User: The site on this target is mostly helical and chemically mixed. Histidines and a threonine sit near leucine, valine and isoleucine, with several glutamates around them. A binder has to bury greasy side chains there without leaving polar groups unsatisfied, and it has to respect the negative charge. The target is a globin-sensor domain-containing protein from Bdelloidea, and the binder is a nanobody.
Target sequence: MANHIEKRLLNTNVRYRFDYIAKFLNFTVDDIAVLNNFAKIAHPHIQTLVEVIYHKLFEYDITKEYFIKQNFVFKGVKTTDNNQLTLQSEQMLFRIDSIRKYLYRILRQHIWNDAFLQYLSTIGKMHTNLAGAHSIDIDYIHINAMLGYLQHTFIEIILSSEELDDAMKKTTLLALNKLFWIQNDFFSMHYIVTPHDGN
Starting nanobody: QVQLVESGGGLVQAGGSLRLSCTASGRGVSIANMAWFRQAPGKEREFLATVLWNTGVAYYMDSVKGRFTISRDKGKNTVYLQMDSLKPEDTAVYYCTAYLPDDPTKKYWGQGTQVTVSS

Co-folded model of the target and the binder:
């Protein structure tokens, strides 16, 4: 007899949705503890990784354009020229700092309580047209690429670490994989809008 | 609190090679990463490459990938940029940068070293 999952609650209750995904992935407190240990190793590098990603986004017109559009509504310097928006712009510094804090927090969070799950959902929502000021309406293809690249860079840090033995590298890689698929769900849930289940 | 000193710049013909060095000094220096930027006349500073200090993992921009190699020597607190297959477009002042773990948002800059690539 299969365990019952209420479809309506998957789309309306963040805790219920997360509990389903975590059980499916076998994401446990042991994985959280492994990630918390890795957070110490990753912490001094996160700023650099976020900057590398934003440099890559500025290499492409299609991705840079999203930040130009949002700069008109952001407090601070008004600019109408793509060539004037740099990584030193007030908007870009704010976004780099926000992503750095997010990445460190998902690694170091000890207890995944309802407030934390709501925080993760809010981060995902802010990348759609469903959030208010300071949101960026960016196509999911770019979110998917960024999550993939971030996971790739953390994998390289784990594999190159002199602070983790081979057994810990394996357990950290497995926990990281589960973490990033959970983060992917927190973003994609706001893009893959089914027709309203009862509104 | 940290001083960065670049060296190894100079004049080289197109297709040639140069190796830049940058040494970090200061009391109890601890480094999170080091990176290279360049600035050509009349242009904005351009990020080129970075290396994570503890792991040696490196990242490159497309403009230099395959031609430039960043590396570090932890014992000497020194980062290197091996520049191969140099082009006249690589002519610029090259700057070394570092982040320290205590304040990962504060970037330290060297004074720069001139690289000139003649055709």
């Amino acid at each position: 007899m299969a365990n019952h999952i209420e479809k309506r609650l998957l789309n309306t209750n963040v805790r219920y949705r997360f509990d389903y995904i975590a059980k499916f992935l076998n994401f446990t407190v042991d994985d959280i503890a492994v990630l918390n240990n890795f957070a110490k190793i990753a912490h001094p590098h996160i700023q650099t990784l976020v900057e590398v990603i934003y440099h890559k986004l500025f290499e492409y017109d299609i991705t840079k354009e999203y930040f130009i559009k949002q700069n008109f509504v952001f407090k601070g310097v008004k600019t109408t020229d793509n060539n004037q928006l740099t990584l030193q712009s007030e908007q870009m510094l704010f976004r780099i700092d926000s992503i750095r804090k997010y990445l460190y927090r998902i690694l170091r969070q000890h207890i995944w309580n309802d407030a934390f799950l709501q925080y993760l959902s809010t981060i995902g929502k802010m990348h759609t047209n469903l959030a208010g000021a300071h949101s960026i309406d960016i196509d999911y293809i770019h979110i998917n690429a960024m999550l993939g690249y971030l996971q790739h860079t953390f994998i390289e840090i784990i594999l190159s670490s002199e602070e983790l033995d081979d057994a810990m590298k394996k357990t950290t890689l497995l926990a990281l994989n589960k973490l990033f698929w959970i983060q992917n769900d927190f973003f994609s849930m706001h893009y893959i809008v089914t027709p309203h289940d009862g509104n | 609190q940290v001083q960065l000193v670049e060296s190894g710049g100079g004049l080289v013909q197109a297709g040639g090679s140069l190796r830049l060095s940058c040494t970090a000094s200061g009391r109890g220096v601890s480094i999170a990463n080091m990176a290279w930027f360049r600035q050509a006349p009349g242009k904005e500073r351009e990020f080129l490459a970075t290396v994570l200090w503890n792991t040696g993992v490196a990242y490159y921009m497309d403009s230099v990938k395959g031609r430039f190699t960043i590396s570090r020597d932890k014992g000497k607190n020194t980062v290197y940029l091996q520049m191969d297959s140099l082009k006249p477009e690589d002519t610029a002042v090259y700057y070394c940068t570092a982040y320290l773990p205590d304040d990962p948002t504060k970037k330290y800059w060297g004074q720069g070293t001139q690289v000139t690539v003649s055709s």
How does the starting design meet that problem?

Expert: Mainly through its CDR2. These structures and outcomes are all computed, a model's predictions and not measurements. Numbering simply runs along each chain. In the starting model, the binder's Leu52 packs against target His45, Thr48 and Ile157, and its Tyr59 covers Leu49, Val52 and Thr153. From CDR3, Tyr99 and Lys107 both reach target Glu51, the lysine through a salt bridge. In CDR1, Asn33 hydrogen-bonds to target Thr48. This design is the first reference.

User: Take that CDR1 position. In the computational model, does N33D tighten or loosen the complex with the target?

Expert: It tightens the predicted complex by a large margin, so Asp33 enters the reference. Asn33 touches only Thr48 on the target, whereas Asp33 hydrogen-bonds to both Thr48 and His45 and packs against both. A likely reason is charge: the two side chains are nearly the same size, but aspartate is negative and suits a histidine, which can carry positive charge.

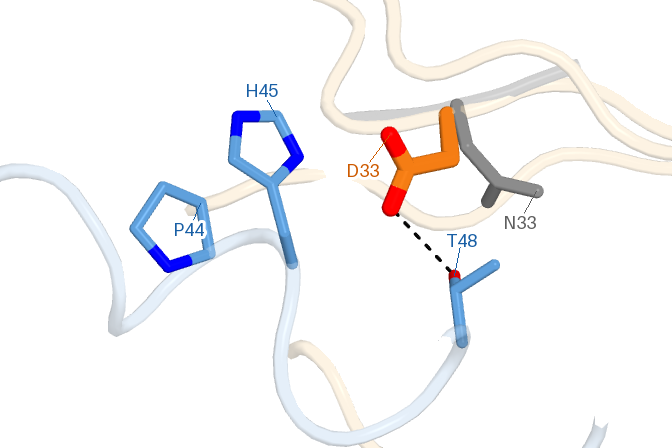
N33D, with the old side chain in gray, the new one in orange, and target Pro44, His45 and Thr48 in blue. Here and below, any dashes link polar atoms that lie close in one sampled model; a bond that most other predictions lack is treated as absent in the text.

User: Now a double variant, D33L with Y59K. It puts a greasy side chain in CDR1 and a charged one in CDR2. Is binding to the target preserved?

Expert: No, predicted binding is greatly reduced, and the reference stays as it is. Asp33 has its polar contacts with target His45 and Thr48 to lose, and Tyr59 its packing on Leu49, Val52 and Thr153. The model can't place the variant with confidence, so its new contacts can't be read. Leucine can't hydrogen-bond through its side chain, and lysine lacks tyrosine's aromatic ring, so either change could plausibly hurt. The pair doesn't say which matters more.

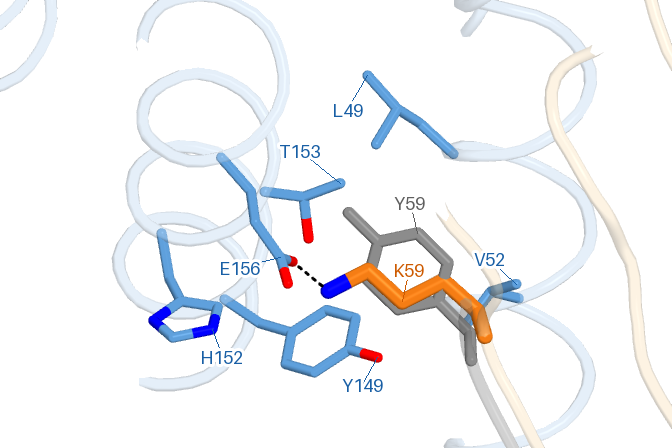
Y59K, with target Leu49, Val52, Tyr149, His152, Thr153 and Glu156.

User: Elsewhere in CDR2, Thr55 packs against target Ser160. Briefly: T55N and binding?

Expert: No real effect is predicted, and the reference is unchanged. Asn55 keeps the packing on target Ser160 and adds a hydrogen bond to it. That extra bond brings no visible gain, perhaps because a polar pair at the surface gives up water to form it.

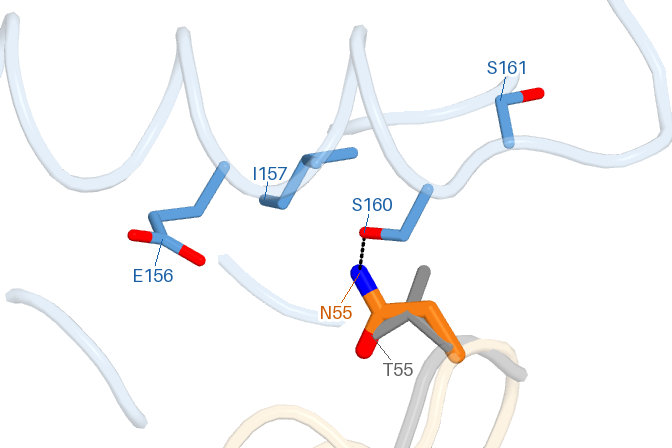
T55N, with target Glu156, Ile157, Ser160 and Ser161.

User: Next, D33E with Y59N. The first keeps the negative charge and lengthens the side chain; the second swaps an aromatic ring for a small amide. Hypothetically, would this make the binder worse at binding the target or better?

Expert: Much worse, by the model's prediction, so Asp33 and Tyr59 both stay. The variant has no reliably modelled pose, which leaves its contacts unknown. Asparagine is too small to replace the broad packing of Tyr59 on target Leu49, Val52 and Thr153, and that may account for much of the loss. Whether the longer acid at position 33 is also harmful can't be separated out here.

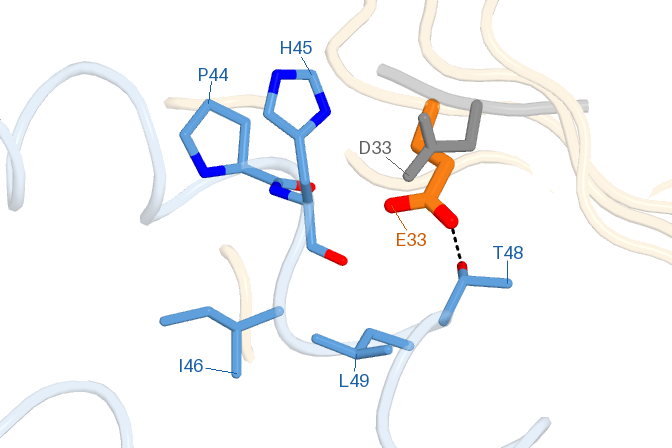
D33E, with target Pro44, His45, Ile46, Thr48 and Leu49.

User: Two neighbours in CDR2 change together: N54S, which shortens a polar side chain, and T55V, which trades a hydroxyl for a methyl. Would the pair be considered an affinity-maturing change?

Expert: Yes, the pair is predicted to mature affinity, by a plain margin, and both substitutions join the reference. Asn54 only packs against target His45, while Ser54 hydrogen-bonds to it. Thr55 touches target Ser160 alone, while Val55 packs on Ile157, Ser160 and Ser161. Valine's greasier surface probably suits Ile157, but the two substitutions arrive together, so the credit stays shared.

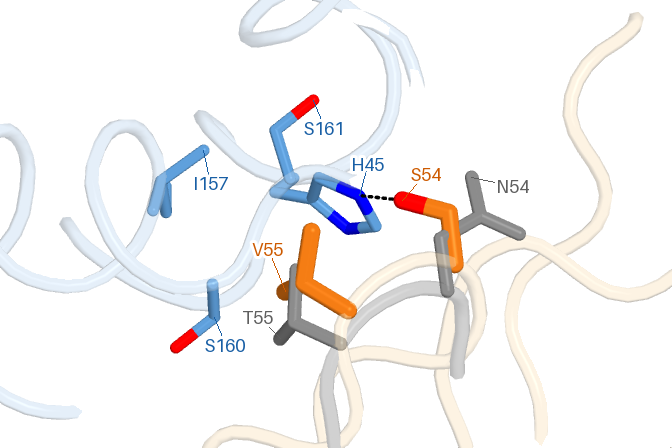
T55V and N54S, with target His45, Ile157, Ser160 and Ser161.

User: With Ser54 and Val55 in place, consider D33S with T50D. In effect, a negative charge leaves CDR1 and another appears in CDR2, where Thr50 packs on target Thr48. Does the variant gain or lose affinity for the target compared with the reference?

Expert: It loses a great deal of affinity in the prediction, and the reference stands. No trustworthy pose emerges, so there are no new contacts to interpret. The uncharged Ser33 may serve target His45 less well than Asp33, and an acid at position 50 doesn't evidently make up for it. The two effects remain tangled.

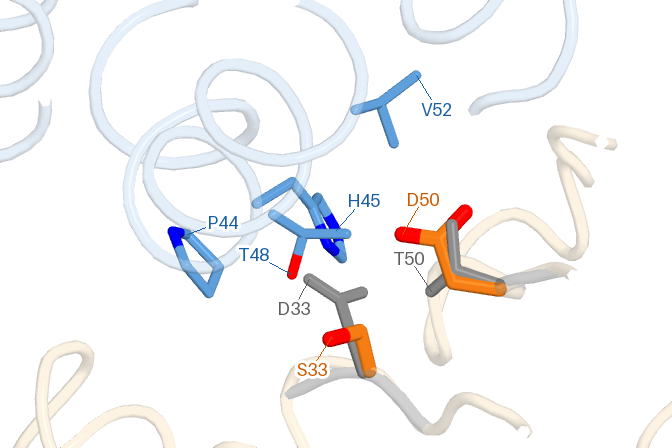
D33S and T50D, the variant laid onto the earlier design's pose, with target Pro44, His45, Thr48 and Val52.

User: Keep D33S but pair it with T50L, a greasy partner this time. In the computational model, does that tighten or loosen the complex?

Expert: It loosens the modelled complex severely, so neither substitution is kept. Here the contacts can be read. Ser33 still bonds to target Thr48 but loses His45. Leu50 keeps Thr48 and adds Val52, and small packing gains appear from the binder's Phe37 and Pro104. More greasy contact doesn't rescue the variant, which fits the idea that the acid beside His45 is valuable, though Leu50 could be doing harm of its own.

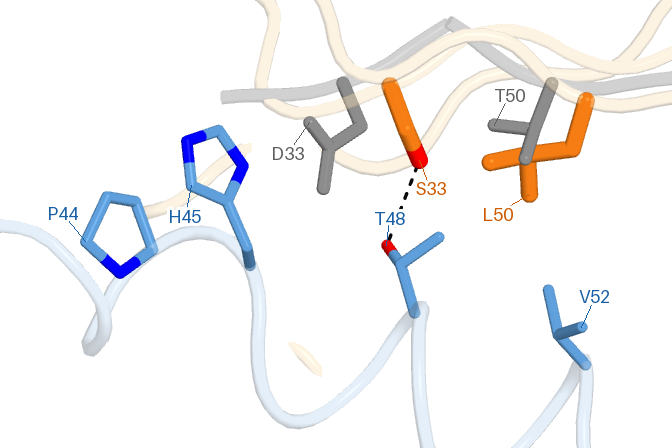
D33S and T50L, with target Pro44, His45, Thr48 and Val52.

User: On to the greasy centre of CDR2. L52F enlarges a side chain, and V57G removes one that packs on target Glu156. Is binding preserved in this variant?

Expert: No, it is predicted to fall sharply, and Leu52 and Val57 remain. In the current reference, Leu52 packs on target His45, Thr48, Leu49 and Ile157. Phe52 keeps Thr48 and Leu49 and picks up Thr153, but misses His45 and Ile157. Gly57 makes no steady contact, and neighbouring Tyr59 lets go of Leu49. The bulkier ring probably fits this spot poorly, with the lost valine as a second possible cause.

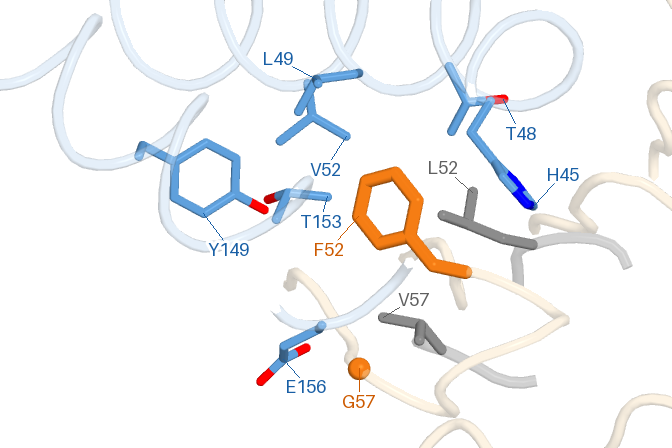
L52F and V57G, with target His45, Thr48, Leu49, Val52, Tyr149, Thr153 and Glu156.

User: Briefly: S54M with K107P, and binding? One lengthens a CDR2 side chain; the other takes the positive charge from CDR3.

Expert: The pair is predicted to impair it, plainly though not drastically, so the reference holds. Met54 packs on target His45 but gives up serine's hydrogen bond. Pro107 can't form the salt bridge that Lys107 makes with target Glu51, and a new contact from Thr105 to Gln47 doesn't compensate. Losing that charge pairing is a reasonable suspect, but the pair leaves it unproven.

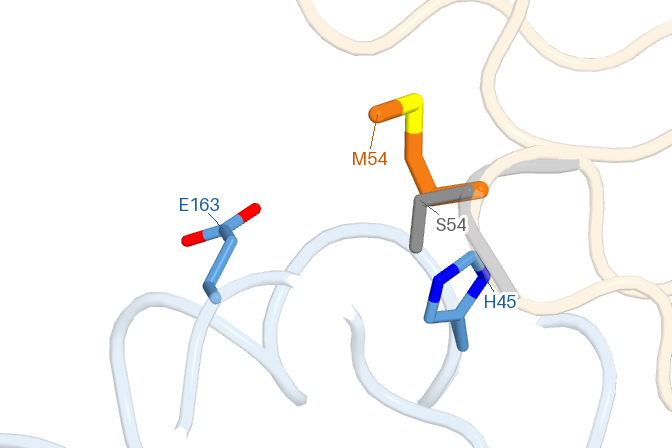
S54M, with target His45 and Glu163.

User: L52H and Y59L alter two of the main packing residues at once, one becoming polar and the other losing its ring. Hypothetically, would this make the binder worse or better?

Expert: Far worse, according to the prediction, and both original residues stay. Tyr59 in the reference also hydrogen-bonds to target Glu156, which leucine can't do. Histidine is more polar than leucine and less suited to greasy neighbours such as target Leu49 and Ile157. The model finds no dependable pose, so these are inferences from what is given up.

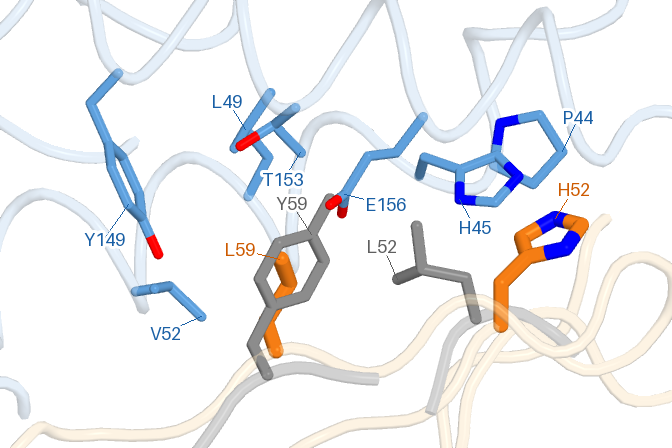
Y59L and L52H, with target Pro44, His45, Leu49, Val52, Tyr149, Thr153 and Glu156.

User: S54K adds a positive charge in CDR2, while Y99T strips an aromatic ring from CDR3. Would that be an affinity-maturing change?

Expert: No, predicted affinity stays flat, and the reference doesn't change. Tyr99 packs on target Gln47 and Glu51 and hydrogen-bonds to Glu51; Thr99 makes only marginal contact with Thr48. Meanwhile, Lys54 swaps serine's bond to His45 for a salt bridge with target Glu163, and Pro104 gains packing on Gln47. The new charge pairing may offset the lost tyrosine, but neither change is tested alone.

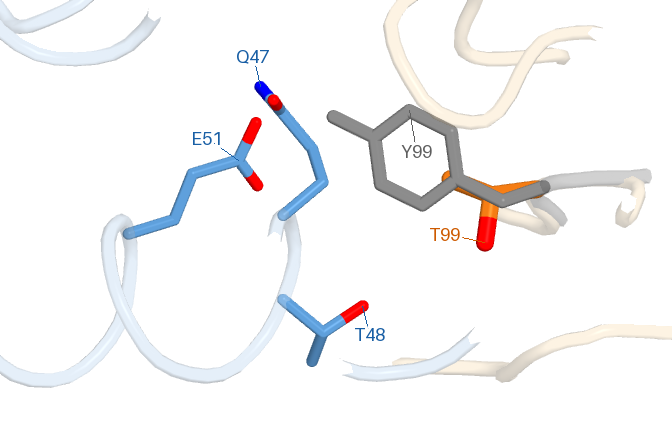
Y99T, with target Gln47, Thr48 and Glu51.

User: A58T in CDR2 and D102S in CDR3 both fall where the reference has no steady contact with the target. Does this variant gain or lose affinity?

Expert: Neither; affinity is predicted to be about the same, so the reference is kept. Thr58 and Ser102 make no steady contact with the target either. With nothing gained or lost at the interface, a flat result is unsurprising.

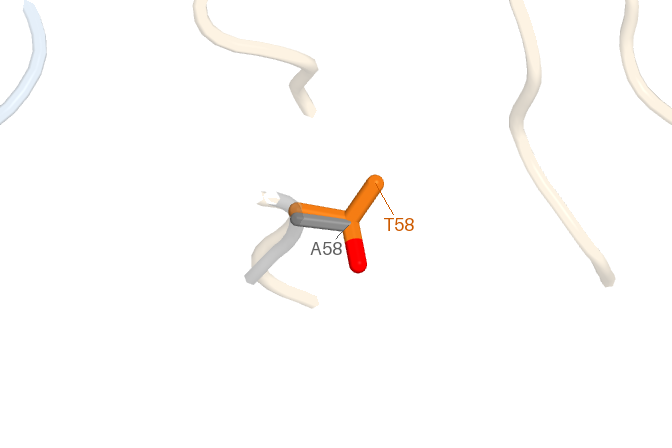
A58T, with no target residue close enough to be drawn.

User: Back to the core, with D33E and L52F together: a longer acid and a larger greasy group. Does the pair tighten or loosen the modelled complex?

Expert: It loosens it drastically, in the prediction, and Asp33 and Leu52 stay. No pose can be relied on. Charge is kept at position 33 and greasiness at position 52, so size is the likelier problem: both new side chains are bulkier. Which of them does more damage is unresolved.

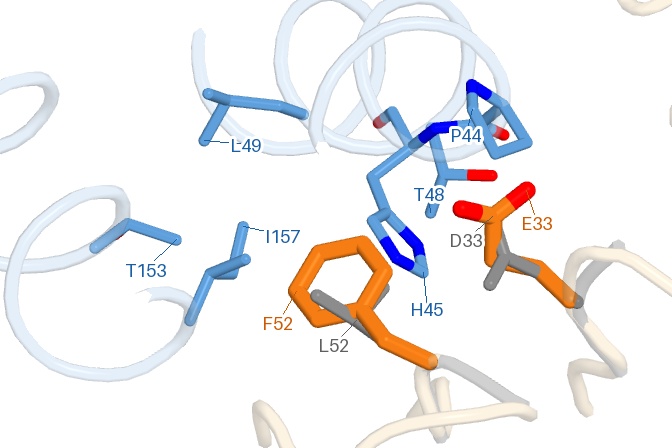
L52F and D33E, with target Pro44, His45, Thr48, Leu49, Thr153 and Ile157.

User: What about D102S by itself? Is binding preserved?

Expert: Yes, essentially preserved, in the model's estimate, with the reference unchanged. Position 102 has no steady target contact before or after, so removing its charge appears to matter little. It also suggests that A58T wasn't hiding a large effect when the two were combined.

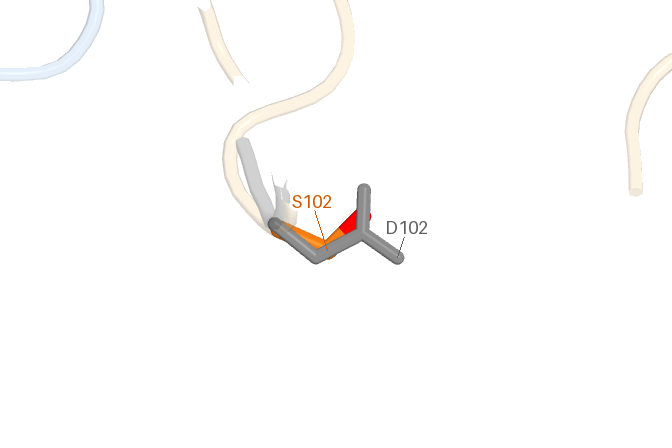
D102S, with no target residue close enough to be drawn.

User: Nearby in CDR3, D103N removes a charge and P104L replaces a proline that just grazes target Gln47. Briefly: the pair and binding?

Expert: Predicted to improve it, by a plain margin, and both substitutions enter the reference. Leu104 packs on target His43 and Pro44, a greasy contact that Pro104 lacks. Position 103 has no steady contact with either residue, so Leu104 is the likelier source of the gain, though D103N isn't tested separately.

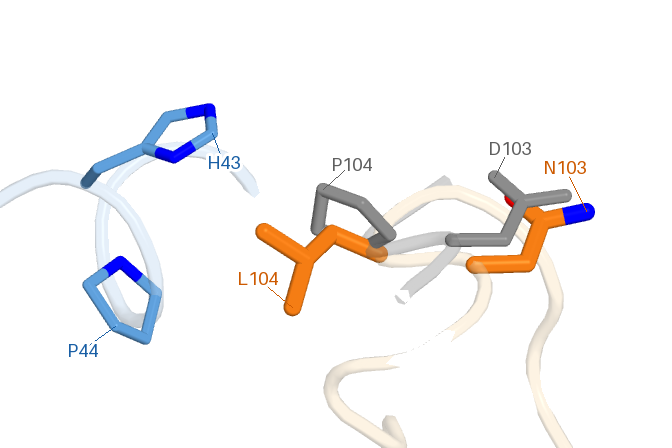
P104L and D103N, with target His43 and Pro44.

User: Which design stands best overall, then?

Expert: The one carrying N33D, N54S, T55V, D103N and P104L. It is predicted to bind far better than the starting nanobody, with a confidently modelled interface, though whether it really binds is unknown.
Final design: QVQLVESGGGLVQAGGSLRLSCTASGRGVSIADMAWFRQAPGKEREFLATVLWSVGVAYYMDSVKGRFTISRDKGKNTVYLQMDSLKPEDTAVYYCTAYLPDNLTKKYWGQGTQVTVSS

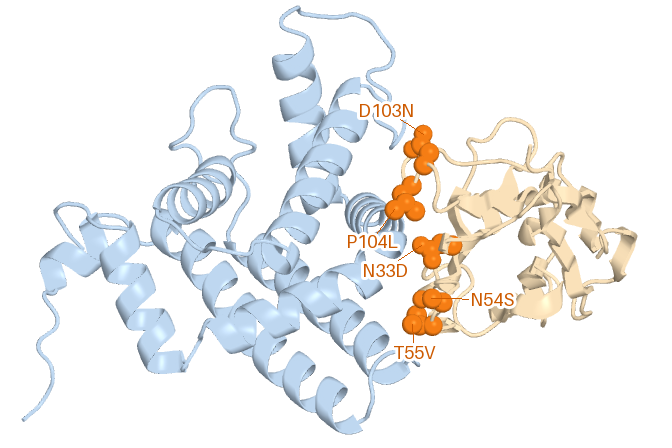
The whole final complex, with the target in pale blue, the binder in pale orange, and the side chains that differ from the start as orange spheres.

User: So what does this target want from a binder?

Expert: The predictions favor a short acid at position 33, facing target His45 and Thr48. Aspartate over asparagine is the cleanest lesson, since that substitution is tested alone. Leucine, serine and glutamate there all accompany large losses, but always beside another change.

Position 52 favors leucine, against target His45, Thr48, Leu49 and Ile157; phenylalanine and histidine appear only in variants that fare far worse. Position 59 favors tyrosine, which combines broad packing with a hydrogen bond to Glu156. Lysine, asparagine and leucine all coincide with heavy losses there, again in pairs.

Around that core, a small greasy residue at 55 and a leucine at 104 look helpful, reaching Ile157 and the His43–Pro44 stretch respectively. Serine at 54 gives His45 a polar partner, though lysine may be tolerated. Lys107 is worth keeping opposite Glu51, with the caution that its loss is only seen alongside S54M. Tyr99 seems more negotiable, at least when Lys54 is present.

What to avoid, then, is oversized or mismatched side chains at 33, 52 and 59. Extra negative charge near the target's glutamates is also a risk on general grounds: the binder's own Asp62 already sits close to Glu59, and no variant tests it. Changes at 58 and 102, away from the contacts, promise little either way.